The surface covered by this nanobody lay mostly along the target's N-terminal segment and the acidic helix that follows it, with a few more distant residues at its edges. The target was a HigA-family addiction module antidote protein from Bacteroidales. All structures and binding effects here were computed, so experiments might tell a different story.

Target sequence: MATYDFSNAIPYVPTHVGELINDELVASGLSVEQLSEKANIELIALNETISGKRQLSTEMALQIESVMGIPASLLLNIQIQYNSFLRRK

Starting nanobody: QVQLQESGGGLVQPGGSLRLSCAASGFTVSNYRMSWVRQAPGEGREWVSTISSVIGTTYYADSVEGRFTIARDNVKNTLYLLMDSLKSDDTAVYYCARVELIYGIPRPAYWGQGTQVTVSS

Structure prediction before any mutation:
């Protein structure tokens, strides 16, 4: 019994944009270092964005899209939703 | 290939504590959003807690917040649920789940077999 459908049991909770970027890196077999090189993004800035220490900029979102194909608007909207949720504590 | 195995359940008195474990194989726990879900007899499944991939942000259902702690051990590749101040309402089978995000929407993709927690005097 390796899988079992609980899809209705897990509510939407806020997603940090770095979680989505990490999921795509894992799925595509790319390291953060390879994304940094391919997208021409400074590695420290990329790591800080993924780890939540830096806000994702529009420029960085477009750079990530150019390499990974994730729409920049999706990345930015997820960040906006996450920030809004945190403010409602 | 992907497998999750829960353990650590048992019979405990109200006010007691338990630590549930979820041993993972076939993937690295910290790379995925992981959740605990429970199902009481005759009831639907209830979300308990989530830990996000990478950052490890934790989220709790209102019914358990302040009493339960989700954690992971990357060396043992294991997810934990530390349960304190247990109540009879916490009686359920507890499942851990690996959650994948589809355009930011959580979808549980893999579950374990479950471990029974029974809280009674």
């Amino acid at each position: 019994m390796a899988t079992y459908d609980f899809s209705n049991a897990i509510p939407y909770v806020p997603t940090h944009v770095g979680e989505l970027i990490n999921d795509e890196l894992v799925a595509s077999g790319l390291s953060v270092e390879q994304l940094s090189e391919k997208a021409n993004i400074e590695l420290i800035a990329l790591n800080e964005t993924i780890s939540g220490k830096r806000q994702l900029s529009t420029e960085m979102a477009l750079q990530i899209e150019s390499v990974m194909g994730i729409p920049a608007s999706l990345l930015l909207n997820i960040q906006i939703q996450y920030n809004s949720f945190l403010r409602r504590k | 290939q992907v497998q999750l195995q829960e353990s650590g359940g048992g019979l405990v008195q109200p006010g007691g504590s338990l630590r549930l474990s979820c041993a993972a194989s076939g993937f690295t726990v910290s790379n995925y959003r992981m959740s605990w879900v429970r199902q009481a007899p005759g009831e639907g499944r209830e979300w308990v807690s989530t830990i996000s991939s990478v950052i490890g942000t934790t989220y709790y259902a209102d019914s358990v917040e302040g009493r339960f702690t989700i954690a992971r051990d990357n060396v043992k590749n294991t997810l934990y649920l530390l349960m304190d101040s247990l109540k009879s309402d916490d009686t359920a089978v507890y499942y851990c789940a690996r959650v994948e995000l589809i355009y930011g929407i959580p979808r549980p993709a893999y579950w374990g077999q479950g471990t029974q927690v029974t809280v009674s005097s």

Numbering runs sequentially along each chain and follows no antibody scheme. The starting design, which could not be placed reliably on the target, was the first baseline, meaning the best design so far.

## Variant 1: CDR1 and CDR2

R33->N/S52->K was predicted to be deleterious. The pair moved a positive charge from CDR1 to CDR2, but neither design had a dependable binding mode, so contacts could not explain the loss.

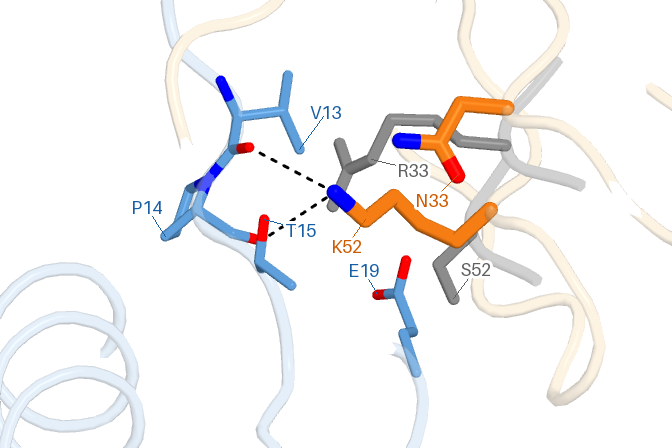
R33->N/S52->K near target V13, P14, T15 and E19, with old side chains in gray, new ones in orange and target residues in blue. Throughout, dashed lines are the polar contacts of just the one model drawn; only those that persist from model to model count as bonds in the text.

## Variant 2: tryptophan at 101

L101->W was inferior by the score. With a bulky indole in CDR3, the nanobody still found no convincing orientation, and the starting design stayed.

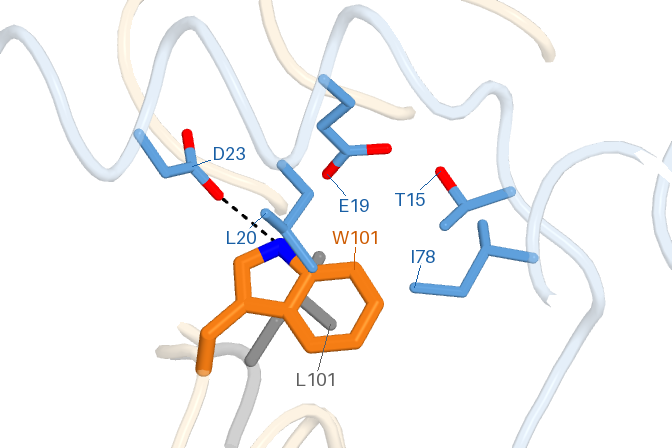
L101->W with target T15, E19, L20, D23 and I78.

## Variant 3: positions 52 and 104

S52->R/G104->F was expected to reduce affinity. Both changes replaced small loop residues with large ones, but the placement remained uncertain and neither could be singled out.

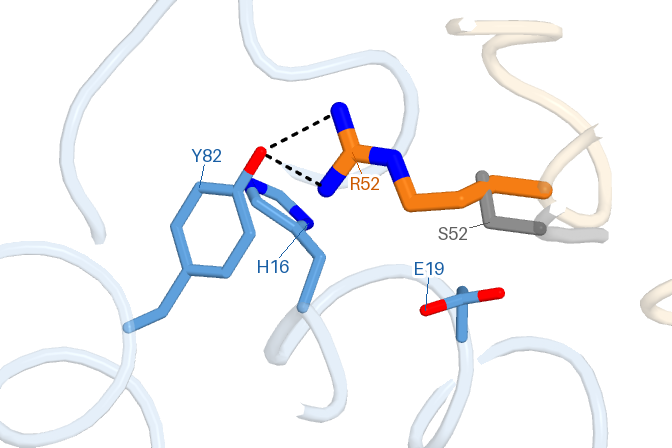
S52->R with target H16, E19 and Y82.

## Variant 4: phenylalanine at 101

L101->F was predicted to stabilize the complex and became the baseline. The nanobody now had a well-defined position, with F101 resting against target T15, E19, L20 and D23. A flat ring can cover both a leucine and the carbon stems of polar side chains, and phenylalanine perhaps offered that face without tryptophan's bulk.

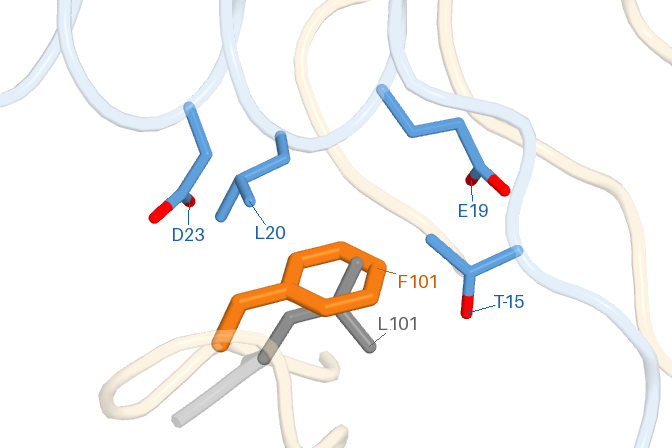
L101->F among target T15, E19, L20 and D23.

## Variant 5: positions 54 and 101

V54->Y/F101->D was predicted to be strongly deleterious. Binder V54 had leaned on target N22 and F101 had covered the patch around target L20, but the variant lost any reliable placement. An aspartate beside target E19 and D23 would plausibly be repelled, although the tyrosine may also have contributed.

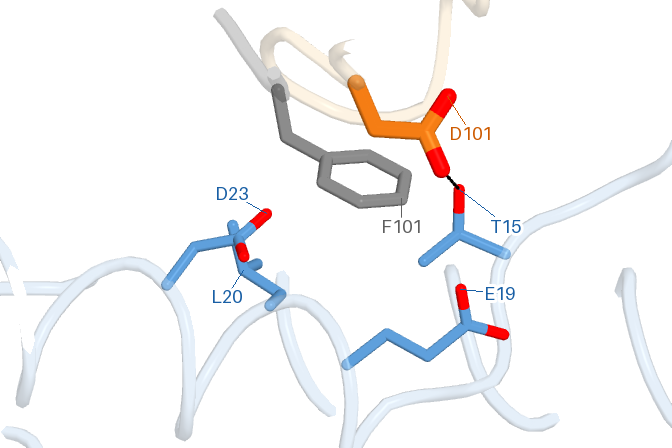
F101->D with target T15, E19, L20 and D23.

## Variant 6: positions 53 and 59

S53->K/Y59->W was expected to reduce affinity. In the baseline, binder S53 made a backbone hydrogen bond to target E19, and Y59 lay against target V13 and P14. No trustworthy arrangement remained, so crowding at either site was only a possibility.

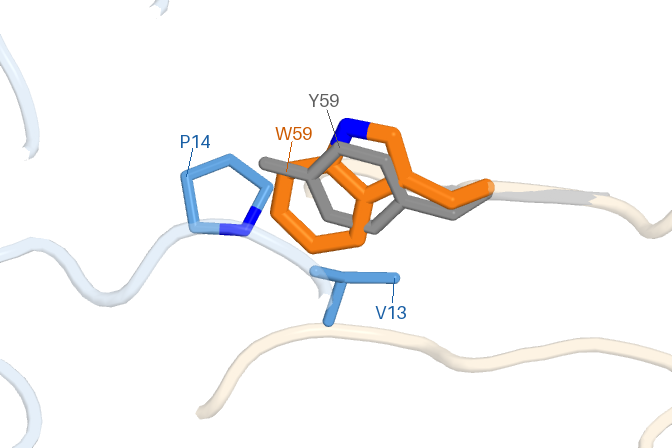
Y59->W, laid onto the baseline's pose, beside target V13 and P14.

## Variant 7: charge reversal at 100

E100->R was inferior by the score. The glutamate had only grazed target D23, whereas arginine lay against it and formed salt bridges with D23 and E24. Binder T57, Y59 and Y103 gained contacts with target Y82, P14 and P71, respectively, while N31 lost target V26. The charges looked well matched, and the contacts did not explain the result.

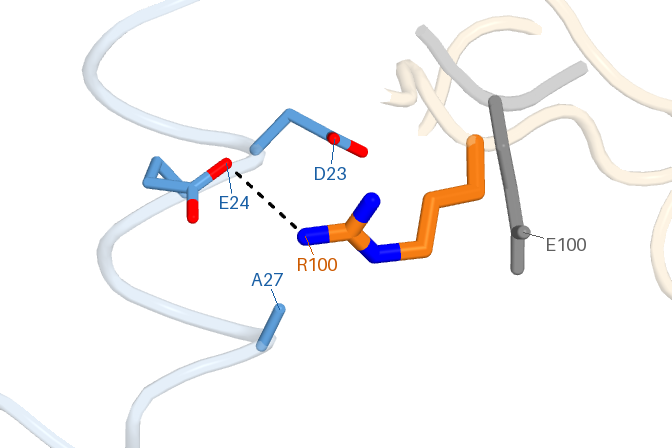
E100->R with target D23, E24 and A27.

## Variant 8: tryptophan at 32

Y32->W was predicted to destabilize the complex. The tyrosine had just brushed target D23 and V26, and tryptophan settled onto V26. However, binder R33 lost its hydrogen bond to target T15 and F101 left target L20. Those losses may have outweighed both this packing and a new main-chain hydrogen bond between binder W47 and target A9.

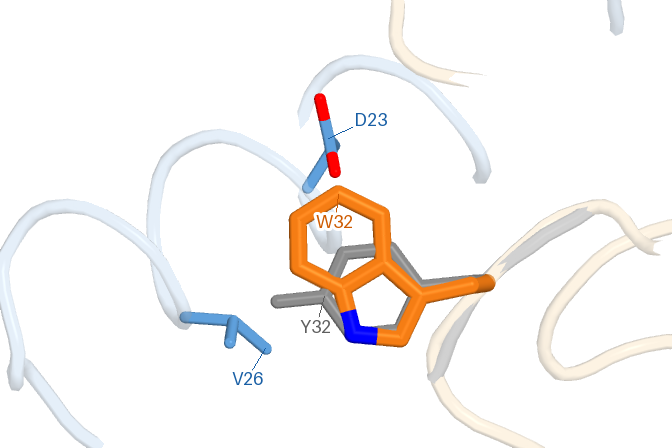
Y32->W beside target D23 and V26.

## Variant 9: two rings

Y32->F/F101->H was predicted to be neutral, so the baseline stood. F32 met target V26, while H101 kept contact with target T15 and exchanged the broader packing for hydrogen bonds to T15 and D23. Binder V54 moved from target N22 to S51 and Y103 reached target L74, but N31 lost target V26 and R33 its bond to target T15. Gains and losses apparently cancelled.

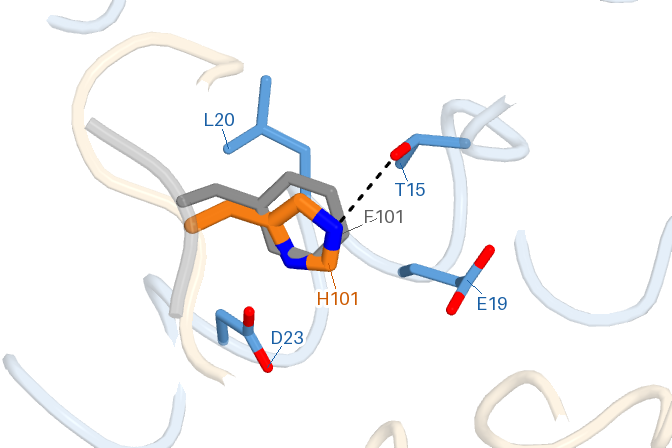
F101->H among target T15, E19, L20 and D23.

## Variant 10: positions 53 and 104

S53->F/G104->P was far inferior by the score. Binder S53 had bonded to target E19, and G104 had skimmed target L20, L74 and I78, but the variant could not be placed with confidence. Either a large ring in CDR2 or a proline restricting the CDR3 backbone could have been responsible.

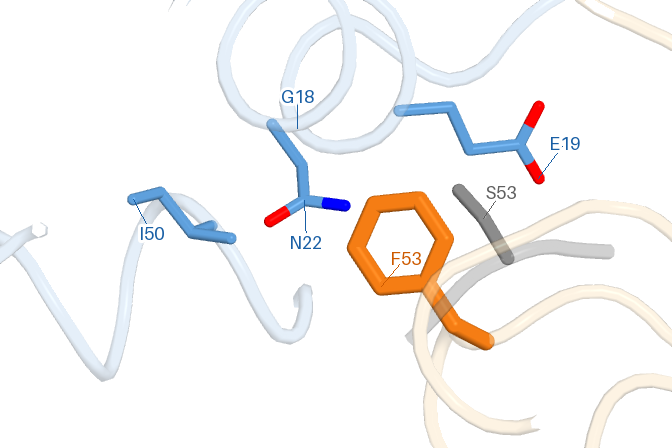
S53->F with target G18, E19, N22 and I50.

## Variant 11: positions 52 and 99

S52->T/V99->F was expected to enhance affinity greatly, and both changes were carried forward. T52 sat against target E19 as the serine had, while F99 reached target I10, where valine had made no lasting contact. Binder N31 gained a hydrogen bond to target N22, R33 bonded to the backbone of target V13, and framework V37 met target F6. Better hydrophobic coverage of the N-terminal segment was a plausible cause, but neither change was tested alone.

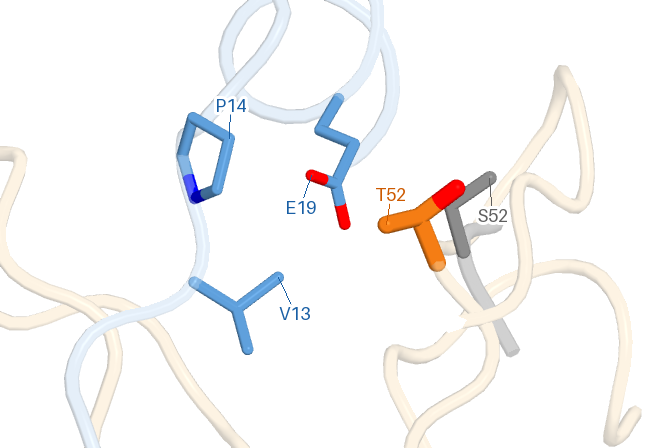
S52->T beside target V13, P14 and E19.

## Variant 12: positions 55 and 100

I55->L/E100->R was about level with the new baseline by the score and was not kept. Leucine preserved isoleucine's contacts with target H16 and S51. R100 formed salt bridges to target D23 and E24, where glutamate had lacked a steady partner. Binder R33 and F101 added contacts with target E19 and D23, perhaps offset by hydrogen bonds lost from N31 to target N22 and from S53 to target E19.

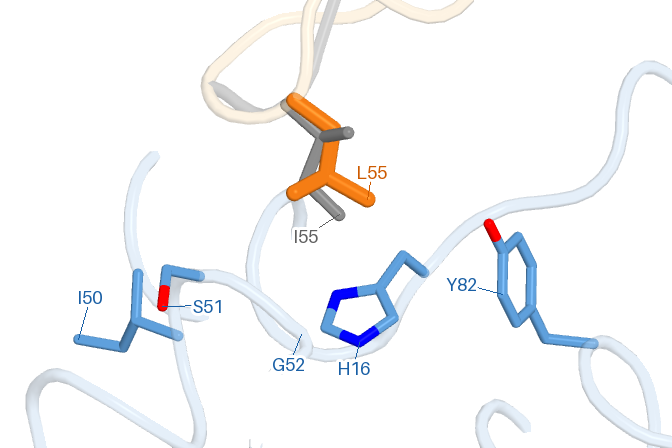
I55->L with target H16, I50, S51, G52 and Y82.

## Variant 13: neighbours in CDR2

S53->H/V54->L was predicted to destabilize the complex severely. Histidine replaced serine's hydrogen bonds to target E19 with bonds to the backbone of G18 and E19. L54 kept target N22 but lost I50, and binder N31 lost its bond to N22. The larger pair probably fitted less well against the helix.

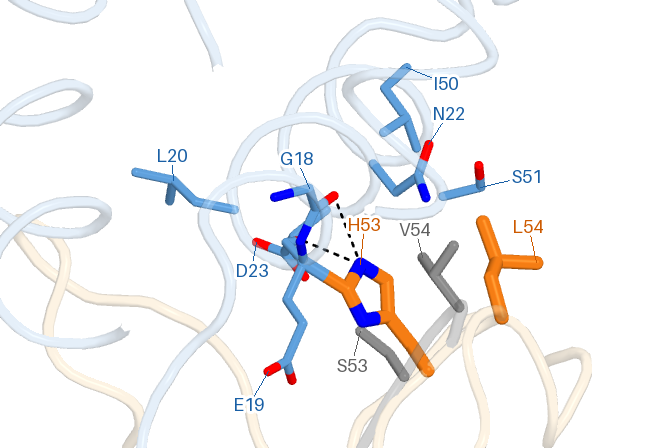
S53->H/V54->L with target residues including G18, E19, N22 and I50.

## Variant 14: ring size at 101

F101->W was expected to reduce affinity sharply. Tryptophan touched the same target residues, T15, E19, L20 and D23, so the contacts alone gave no reason. Together with the earlier L101->W, this suggested a site poorly shaped for a double ring.

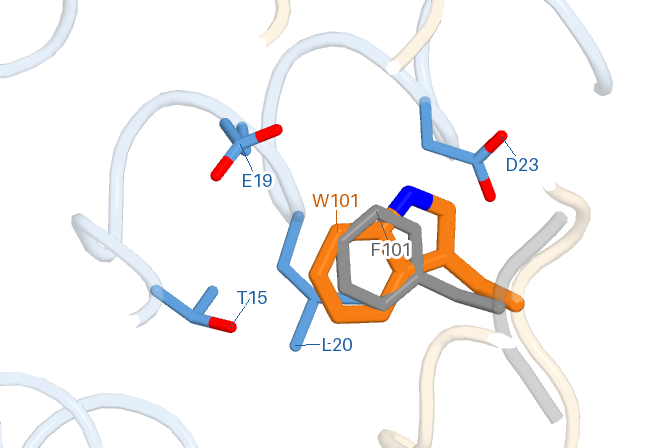
F101->W among target T15, E19, L20 and D23.

## Variant 15: tryptophan at 55

I55->W was predicted to be highly deleterious. Tryptophan stayed on target S51 and bonded to its backbone, but gave up H16. Although binder R33 gained packing against target E19, N31 and S53 lost hydrogen bonds to target N22 and E19, and V54 left target I50. The extra bulk seemed to disturb the neighbouring contacts.

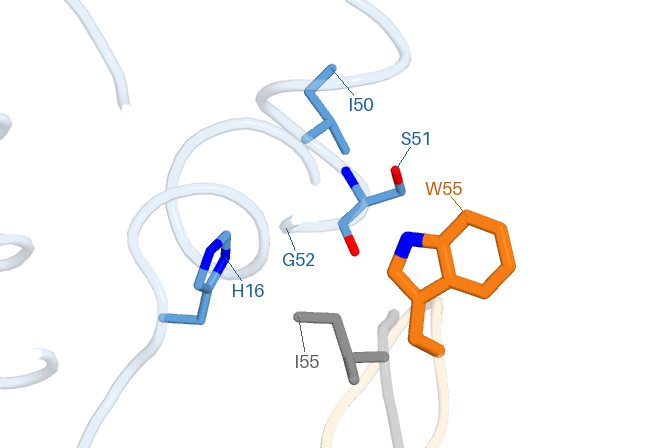
I55->W beside target H16, I50, S51 and G52.

## Variant 16: positions 31 and 53

N31->M/S53->N was far inferior by the score. Methionine retained the contact with target V26 but lacked the amide that had bonded to N22. N53 stayed on target E19, its side chain now bonding to that residue's backbone, and binder V54 lost target I50. Precise polar geometry may have mattered at either position.

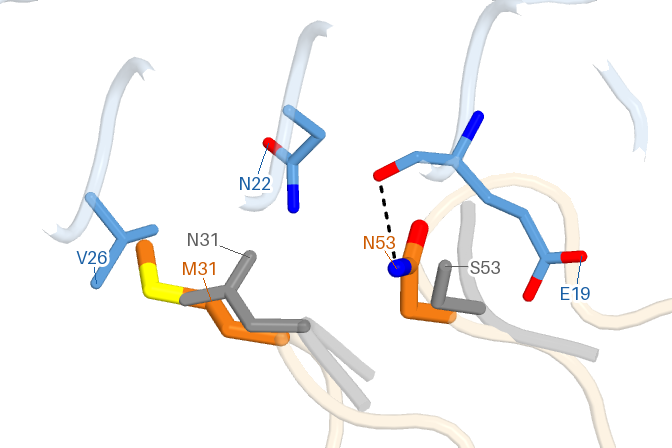
N31->M/S53->N with target E19, N22 and V26.

## Variant 17: lysine and leucine

S53->K/G104->L was predicted to destabilize the complex greatly. Serine's bonds to target E19 and glycine's light touch on target L20, L74 and I78 gave way to an undefined binding mode. Lysine might seem suited to an acidic helix, but one or both sites probably lacked room.

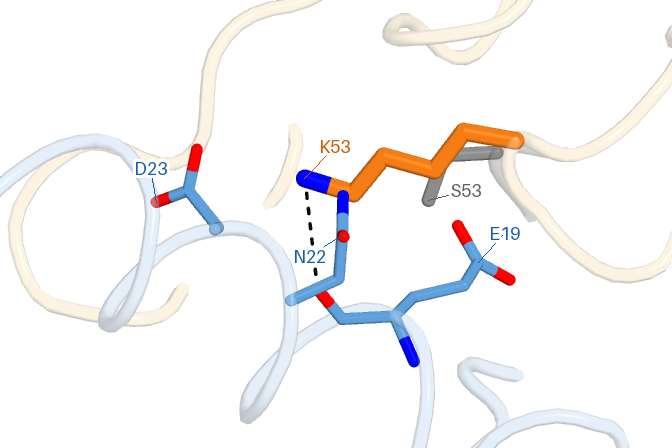
S53->K with target E19, N22 and D23.

## Variant 18: two charges in CDR3

E100->R/A109->D was predicted to be beneficial and became the baseline. Unlike the glutamate, R100 lay against target D23 and formed a salt bridge with it. Binder F101 added a backbone hydrogen bond to D23, and Y32 met target V26. Neither alanine nor aspartate at 109 held a target contact. Since arginine had not helped before, D109 may have acted indirectly, through loop shape or charge balance, and this time N31 and S53 kept their hydrogen bonds.

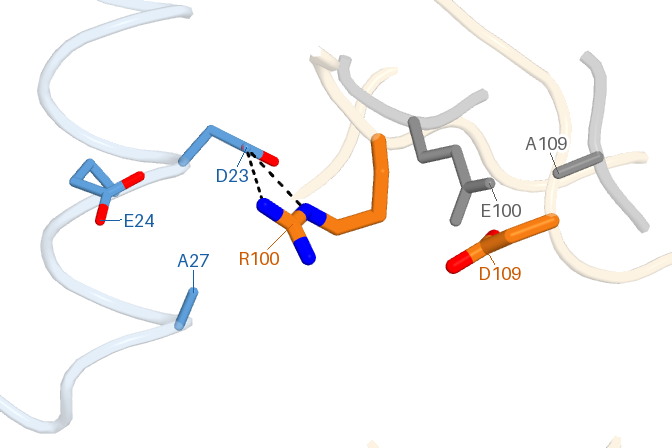
E100->R/A109->D with target D23, E24 and A27.

## The resulting design

The best design carried S52->T/V99->F/E100->R/L101->F/A109->D. It was far superior to the start by the score, with a confidently predicted interface.

Final nanobody: QVQLQESGGGLVQPGGSLRLSCAASGFTVSNYRMSWVRQAPGEGREWVSTITSVIGTTYYADSVEGRFTIARDNVKNTLYLLMDSLKSDDTAVYYCARFRFIYGIPRPDYWGQGTQVTVSS

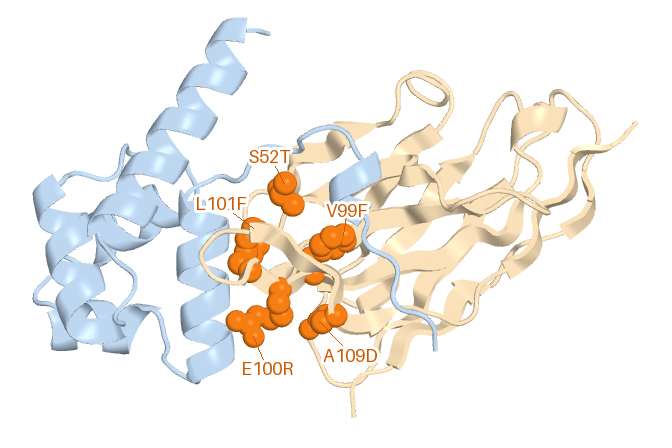
The whole final complex, with the target in pale blue, the binder in pale orange and side chains that differ from the start as orange spheres.

## What this target wants

The predictions favored hydrophobic cover for the target's N-terminal segment: binder V37 and W111 on F6, F99 and W47 on I10, and T50 and Y59 around V13. Binder R33 tied that segment to the acidic helix through hydrogen bonds and a salt bridge with target E19.

Against the helix, they favored a single ring at binder position 101, with phenylalanine kept and histidine tolerated in one pair. They also favored compact polar residues at 31, 52 and 53, facing target N22 and E19, and modest aliphatic ones at 54 and 55. Arginine at 100 complemented target D23, but improved the prediction only alongside D109.

The clearest things to avoid were tryptophans at binder positions 32, 55 and 101. Aspartate at 101 and larger residues at 53 or 104 also fared badly, though only in paired changes. New contacts generally did not pay when they came at the cost of existing ones along the helix.